# Designing a minibinder against a DUF6869 domain

The target is a DUF6869 domain-containing protein from Betaproteobacteria. Its binding site is mostly helical and mixes aromatic side chains with many acidic ones.

Target sequence: MLHTDDQIVSGYYKHQQTQADEDFWAWEEVDELCHDLSSGLRITQKLIESAPSDWSLALIGAGPLEDLVYRFKLPAVNAIAAIAEKSERMQRAMRSVNIDEDQPALEVIWDALLNNYRGDVDAL

The starting design, a 63-residue minibinder: MLTREELERLILRLVKELRRNGIDSFKEILRRAGQRVDDRDIPISPPSLYYIVARVYRELRRR

This is the structural model for those sequences.
């Protein structure tokens, strides 16, 4: 059965709150969507827009956003950067993405993006 | 310093151990994983731990 994006976003944050096994389906739906860059960015943007807390933004960064970067490399980084130019919430989520030493070229680019954001109101 | 893959393997081993002992719920697995990383002074944020546990939990439910 397919769920709407709004249902998935609601369930995703419900699971963060409840941690109940019956609520885990939304995590699985987000994970499935993130195997495609287009659908993954769509759902991730909606999750970021609806994130109820800094904790939730950090999870989106360390979870779906990081997965997109690892799976899709530079195309994902470029698409995320374009969104971040108009979204402080995306900038905050990006700070939770961890890029290991096995991806040094991506790490350099990612760090440069984050450094560009910290000099203004984005550096909260 | 543990990489993402090393953390996932550590959590995978823990979750397998918990399941052998009859502990299957996501909530209890996450609680026990938090205790284990705290006991070992592993530097991981709570959101990152949640996500790794979710990934391992999902993986073990697959065929």
């Amino acid at each position: 059965m397919l769920h709407t994006d709004d249902q998935i976003v609601s369930g995703y944050y419900k699971h963060q709150q409840t941690q109940a096994d019956e609520d885990f389906w939304a995590w699985e739906e987000v994970d499935e969507l993130c195997h495609d860059l287009s659908s993954g960015l769509r759902i991730t943007q909606k999750l970021i827009e609806s994130a109820p807390s800094d904790w939730s933004l950090a999870l989106i960064g360390a979870g779906p956003l990081e997965d997109l970067v690892y799976r899709f490399k530079l195309p994902a980084v470029n698409a995320i950067a374009a969104i971040a130019e108009k979204s402080e919430r995306m900038q905050r989520a990006m700070r939770s993405v961890n890029i290991d030493e096995d991806q040094p070229a991506l790490e350099v680019i990612w760090d440069a993006l984050l450094n560009n954001y910290r000099g203004d109101v984005d550096a909260l | 310093m543990l990489t993402r893959e090393e953390l996932e393997r550590l959590i995978l081993r823990l979750v397998k151990e918990l399941r052998r002992n009859g502990i299957d719920s996501f909530k209890e697995i996450l609680r026990r994983a938090g205790q284990r990383v705290d006991d070992r002074d592993i530097p991981i944020s709570p959101p990152s731990l949640y996500y790794i546990v979710a990934r391992v939990y999902r993986e073990l439910r697959r065929r």

Every structure and binding outcome here comes from computation, and none has been measured in the laboratory. Each mutant is compared with the baseline, the best design up to that point. Substitutions are always in the binder, and the partners named for a binder residue belong to the target.

## Helix 2 and the middle of helix 3

The first mutant combines S25F, K27V, L30K and Y51N. The binder's S25 only grazes target D21, while K27 and L30 rest on Q19. Its Y51 lies against W27, G63 and P64 and hydrogen-bonds to D67. The result is a large predicted loss. No reliable bound arrangement emerges, so there are no new contacts to read, and the blame cannot be divided among the substitutions.

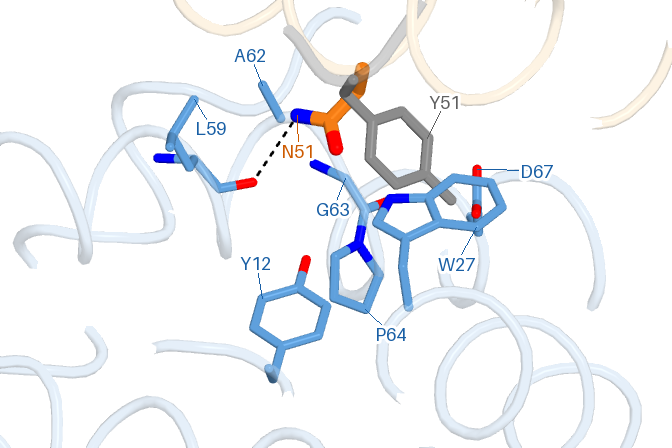
Y51N near target W27, G63, P64 and D67, with the old side chain gray, the new one orange and target residues blue. Throughout, dashed lines are the polar contacts of just the one model drawn; the discussion ignores those that don't recur across predictions.

A54R replaces a small helix 3 residue that sits against the target's F24 and W27. Computed binding goes down sharply, and the binder finds no convincing placement. Alanine's methyl group fits close to aromatic rings, and a long, charged arginine probably cannot be accommodated there.

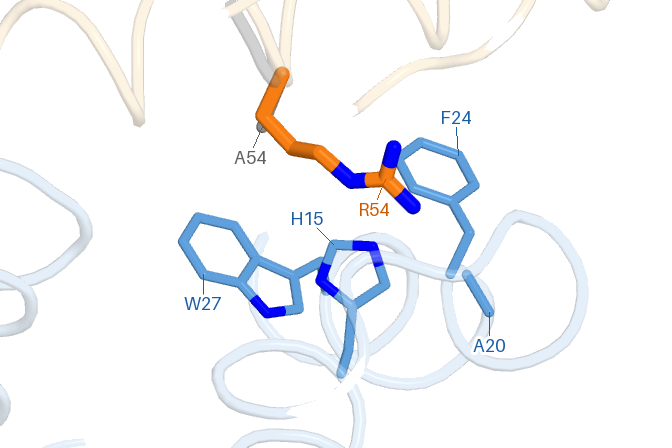
A54R beside target H15, F24 and W27.

Next come R4D, K27H, L30F and Y51F. The binder's R4 forms salt bridges with E66 and D67 and a backbone hydrogen bond with D100; the other positions touch Q19 and the W27 region as before. This mutant is predicted to bind more weakly. Its H27 and F30 still meet Q19, but F51 loses the hydrogen bond to D67, and D4 puts negative charge near E66 and D100. Repulsion and the missing hydroxyl could both contribute.

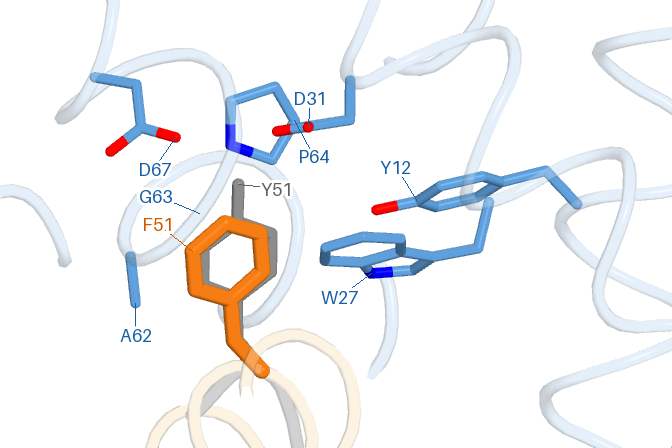
Y51F among target W27, G63, P64 and D67.

## The end of helix 3 and the loop before helix 2

R58M changes an arginine that lies along target F24 and W27 and pairs with E28. The mutant is expected to be a weaker binder. Methionine touches F24, E28 and D31 but gives up W27 and the salt bridge. Although the binder's R62 now pairs with D31, this acidic edge seems to prefer a positive charge at position 58.

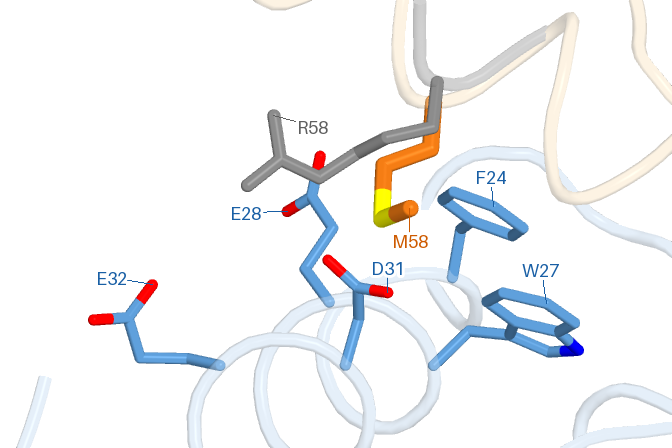
R58M near target F24, W27, E28 and D31.

D24S alters a binder loop residue that merely brushes target D21. Predicted binding is essentially unchanged. Serine is just as peripheral, so the charge here probably matters little.

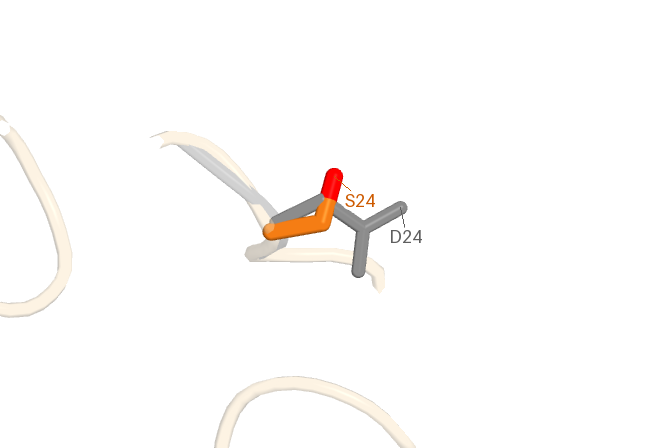
D24S, with no target residue close enough to be drawn.

## The start of helix 3 and its neighbors

R4Y, F26A, P47H and Y50Q are made together. Besides R4 at the acidic patch, they replace binder F26, which touches H15, Q19 and F24; P47, which sits on W55, A58 and L59; and Y50, which lies on W55 and L59 and hydrogen-bonds to H15 and the Q16 backbone. The mutant is predicted to bind far more weakly and has no dependable docked structure. Disturbing several anchors at once is the likely cause.

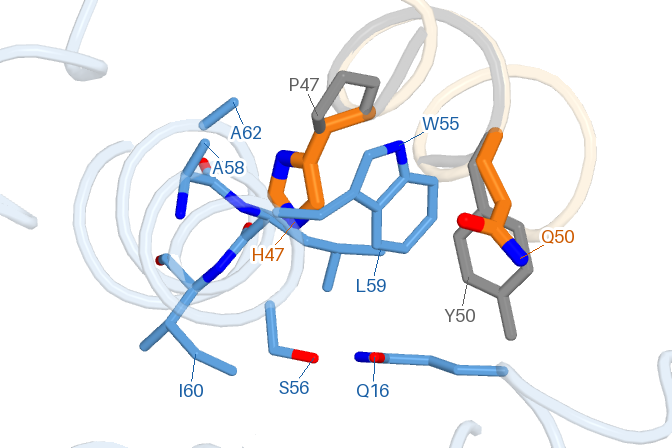
Y50Q and P47H, overlaid on the baseline's pose, near target Q16, W55, A58 and L59.

S48R lengthens a helix 3 side chain that hardly reaches target A62. Computed binding goes up substantially, and this mutant becomes the baseline. The arginine lies against A62 and N98, forms a salt bridge with E66 and hydrogen-bonds to the S96 backbone. It apparently supplies both the reach and the charge to use a patch that serine leaves empty.

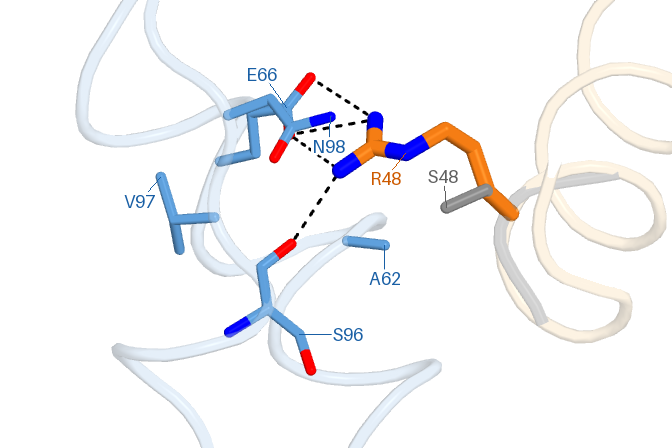
S48R beside target A62, E66, S96 and N98.

A54D puts a carboxylate where alanine meets the target's F24 and W27. The outcome is a predicted loss. Aspartate hydrogen-bonds to H15 and Q19 instead of touching those rings, and binder F26 loses its contacts with H15, D21 and F24. The new hydrogen bonds seem not to repay the disrupted packing.

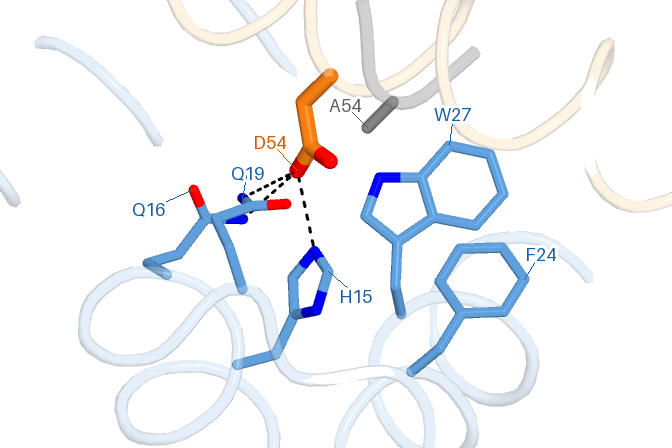
A54D near target H15, Q19, F24 and W27.

The next mutant carries K27R, R48Q, Y50F and R58G. In the baseline, binder K27 rests on Q19, R48 pairs with E66, Y50 hydrogen-bonds to H15 and Q16, and R58 covers F24, W27 and E28 while pairing with D31. Computed binding goes down. Although R27 gains hydrogen bonds to the T18 and Q19 backbone, F50 keeps only its packing, and Q48 and G58 scarcely reach the target. The decline agrees with the single substitutions at 48 and 58, but the shares are unknown.

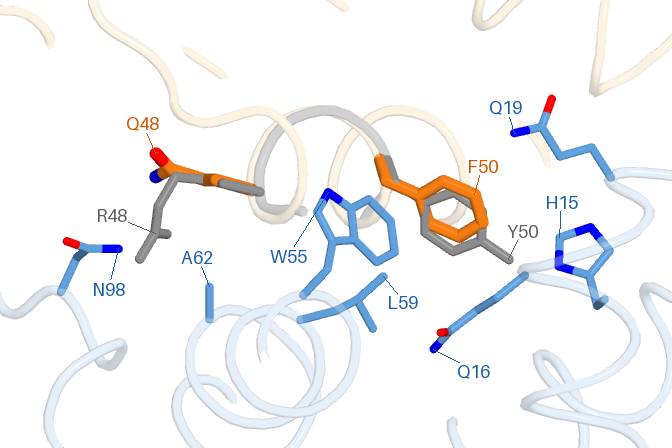
Y50F and R48Q with target H15, Q16, W55, L59, A62 and N98.

R4E, P47I, Y50N and R55N follow. The binder's R4 and R55 both pair with D67, and R55 also leans on W27, while P47 and Y50 cover the target's W55 and L59. A large loss is predicted, with no trustworthy complex to inspect. Removing positive charge from an acidic site while reshaping a hydrophobic contact could explain it.

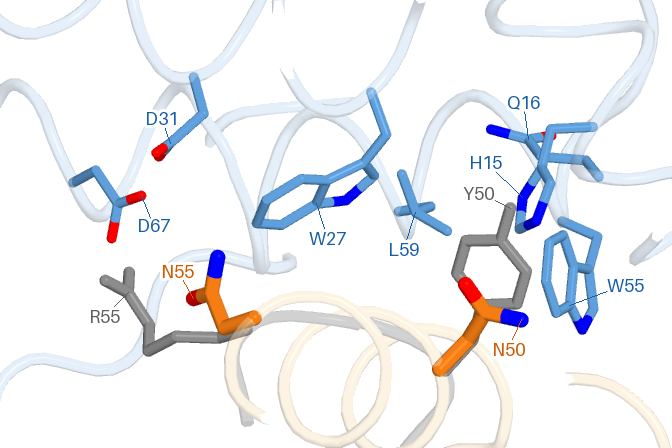
Y50N and R55N, overlaid on the baseline's pose, near target H15, Q16, W27, L59 and D67.

## Around target Q19, F24 and A62

Y57F removes the hydroxyl from a helix 3 tyrosine that hydrogen-bonds to target D21 and rests on F24. Computed binding holds steady, and the baseline is kept. The ring still meets F24, which suggests that the hydrogen bond is dispensable. Exposed hydrogen bonds often add little because water can replace them.

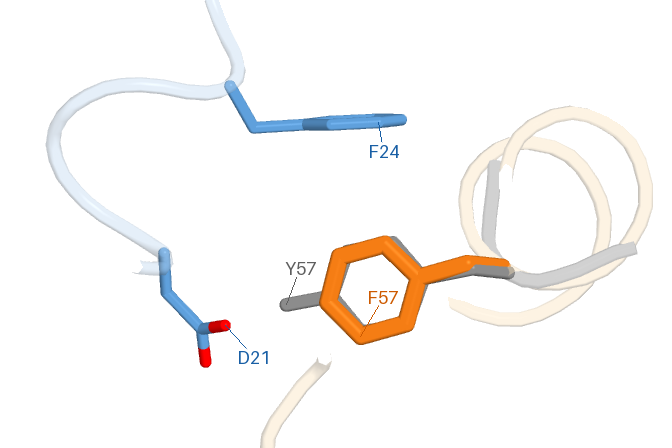
Y57F beside target D21 and F24.

K27I swaps out the helix 2 lysine lying on target Q19. There is no appreciable predicted change. Isoleucine makes the same contact, so the lysine's charge appears unnecessary.

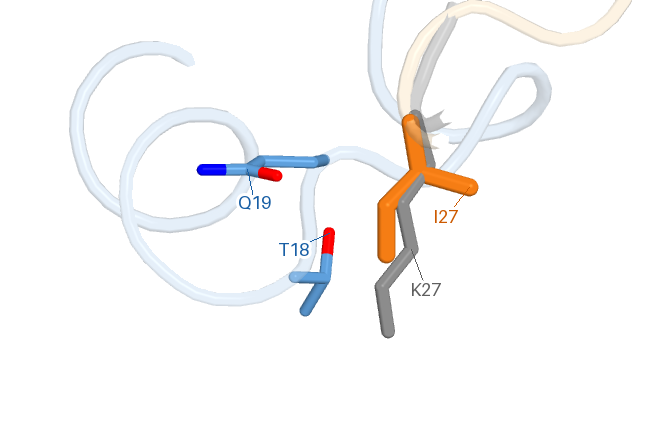
K27I next to target T18 and Q19.

R48D reverses the charge of the binder residue that reaches A62, E66, S96 and N98. This mutant is expected to be a much weaker binder. Aspartate retains only a glancing contact with A62, and binder Y50 loses its hydrogen bond to Q16. Short and negative, aspartate can neither span the gap nor pair with E66, which probably accounts for the drop.

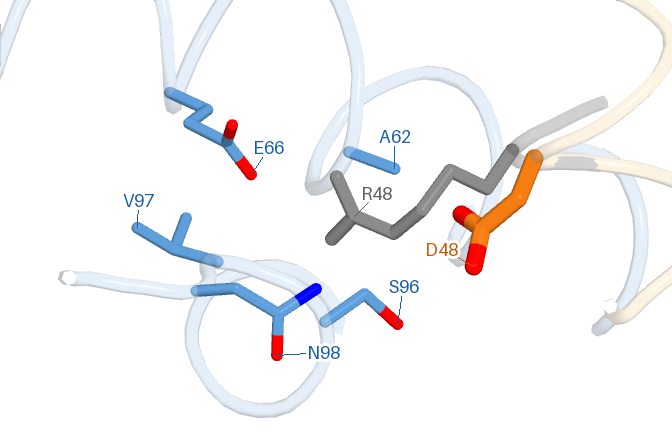
R48D near target A62, E66, S96 and N98.

R4E, F26Q, Y51R and A54M change the binder's link to E66 and D67 along with residues that pack on target F24 or W27. Computed binding falls steeply. The new E4 sits near the like charges of E66 and D100, R51 pairs with D67 but leaves W27, and M54 extends to H15. Binder Q26 gains a hydrogen bond to H15, while R48 loses A62 and S96. Repulsion and crowding are plausible causes, though neither is isolated.

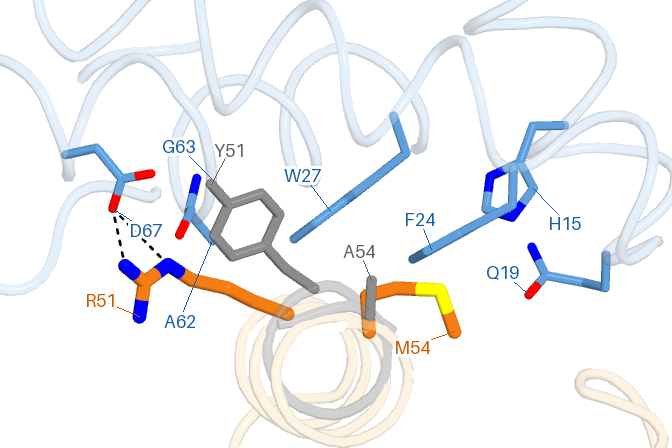
Y51R and A54M among target H15, F24, W27, G63 and D67.

Another mutant combines K27E, L30V, A54L and Y57K. Binder K27 and L30 flank Q19, A54 meets F24 and W27, and Y57 touches D21 and F24. It is predicted to bind more weakly. Its E27 and V30 make no lasting contact, K57 pairs with D21, and both L54 and K57 lose F24. Binder F26 sheds the same contacts as with A54D, hinting that a larger residue at 54 displaces it.

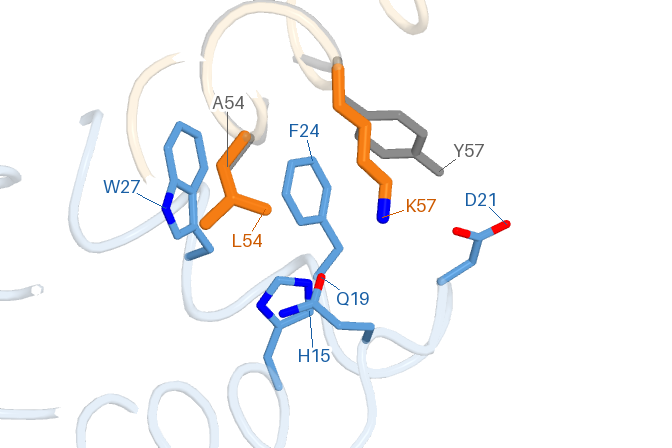
A54L and Y57K near target H15, D21, F24 and W27.

## Around target W27 and the acidic edge

M1S, Y51Q, R55K and Y57F come together. Binder M1 has no stable partner, Y51 and R55 both touch W27 and D67, R55 also lies near the positive R71, and Y57 meets D21 and F24. The result is a predicted gain, and all four substitutions enter the baseline.

The new Q51 hydrogen-bonds to Y12, W27 and the L59 backbone while packing against L59, A62 and G63. Binder K55 keeps W27 and the D67 salt bridge without the close approach to R71. Since S1 touches nothing and Y57F alone made no predicted difference, the gain probably comes from position 51, position 55 or both.

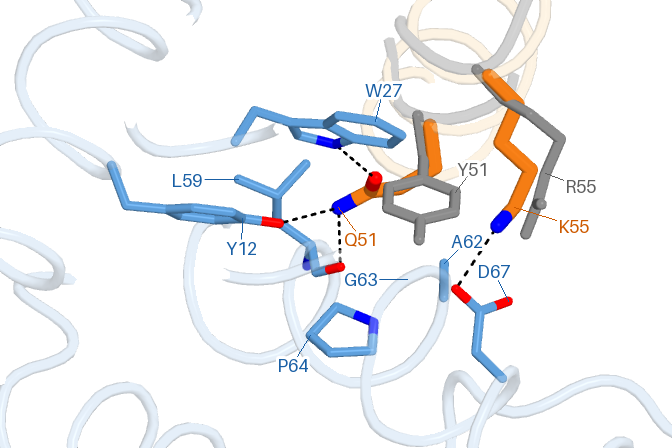
Y51Q and R55K among target Y12, W27, L59, G63 and D67.

R58K exchanges the arginine lying on target F24, W27 and E28 for another long, positive residue. Predicted binding stays about level, so arginine is retained. Lysine keeps that packing and adds salt bridges to D31 and E32. Together with R58M, this suggests that length and positive charge matter more than any particular pairing.

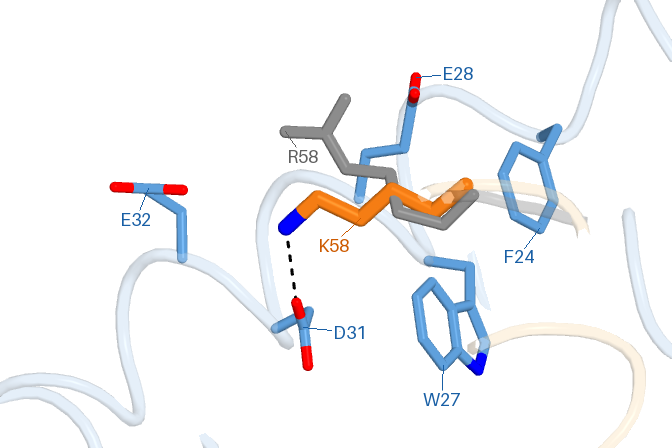
R58K beside target F24, W27, E28, D31 and E32.

R31A shortens a helix 2 residue with no persistent target contact. Computed binding is much the same. Alanine makes no contact either, as expected of a position outside the interface.

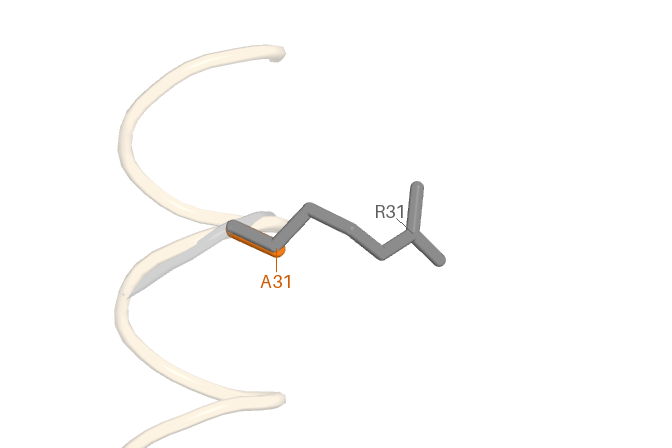
R31A, with no target residue near enough to be shown.

## The whole interface

The best design carries M1S, S48R, Y51Q, R55K and Y57F. It has a confidently modelled interface and is predicted to bind far more tightly than the starting design.

Final sequence: SLTREELERLILRLVKELRRNGIDSFKEILRRAGQRVDDRDIPISPPRLYQIVAKVFRELRRR

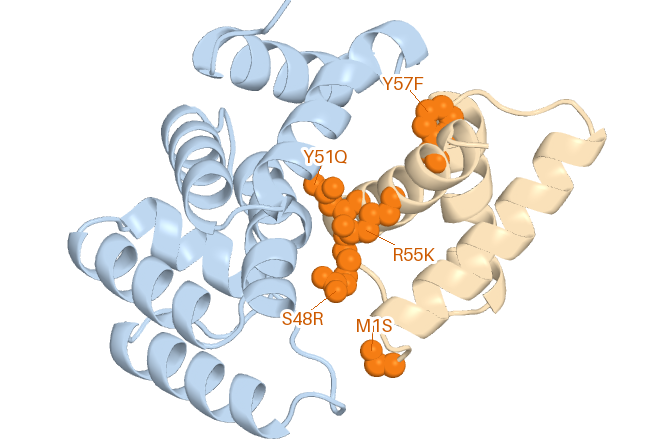
The final complex, with the target pale blue, the binder pale orange and side chains that differ from the start as orange spheres.

The predictions favor a binder whose helix 3 lies across the target's aromatic residues while long, positive side chains reach the surrounding acids. The clearest preferences are arginine at binder position 48, facing E66, and arginine or lysine at 58, near E28. Binder R4 and K55 also pair with target acids, though neither position was changed alone.

In the center, the predictions favor a small alanine at 54 against target F24 and W27. Glutamine at 51 fits the hydrogen-bonding groups of Y12, W27 and L59, although its benefit is not isolated. Binder F26, P47 and Y50 provide packing that seems worth keeping, on evidence from combined mutants only. Position 57 accepts either tyrosine or phenylalanine, and positions 24, 27 and 31 tolerate their single substitutions.

The changes the predictions argue against are negative charge at binder position 48 and probably 4, loss of the positive charge at 58, and bulk or charge at 54.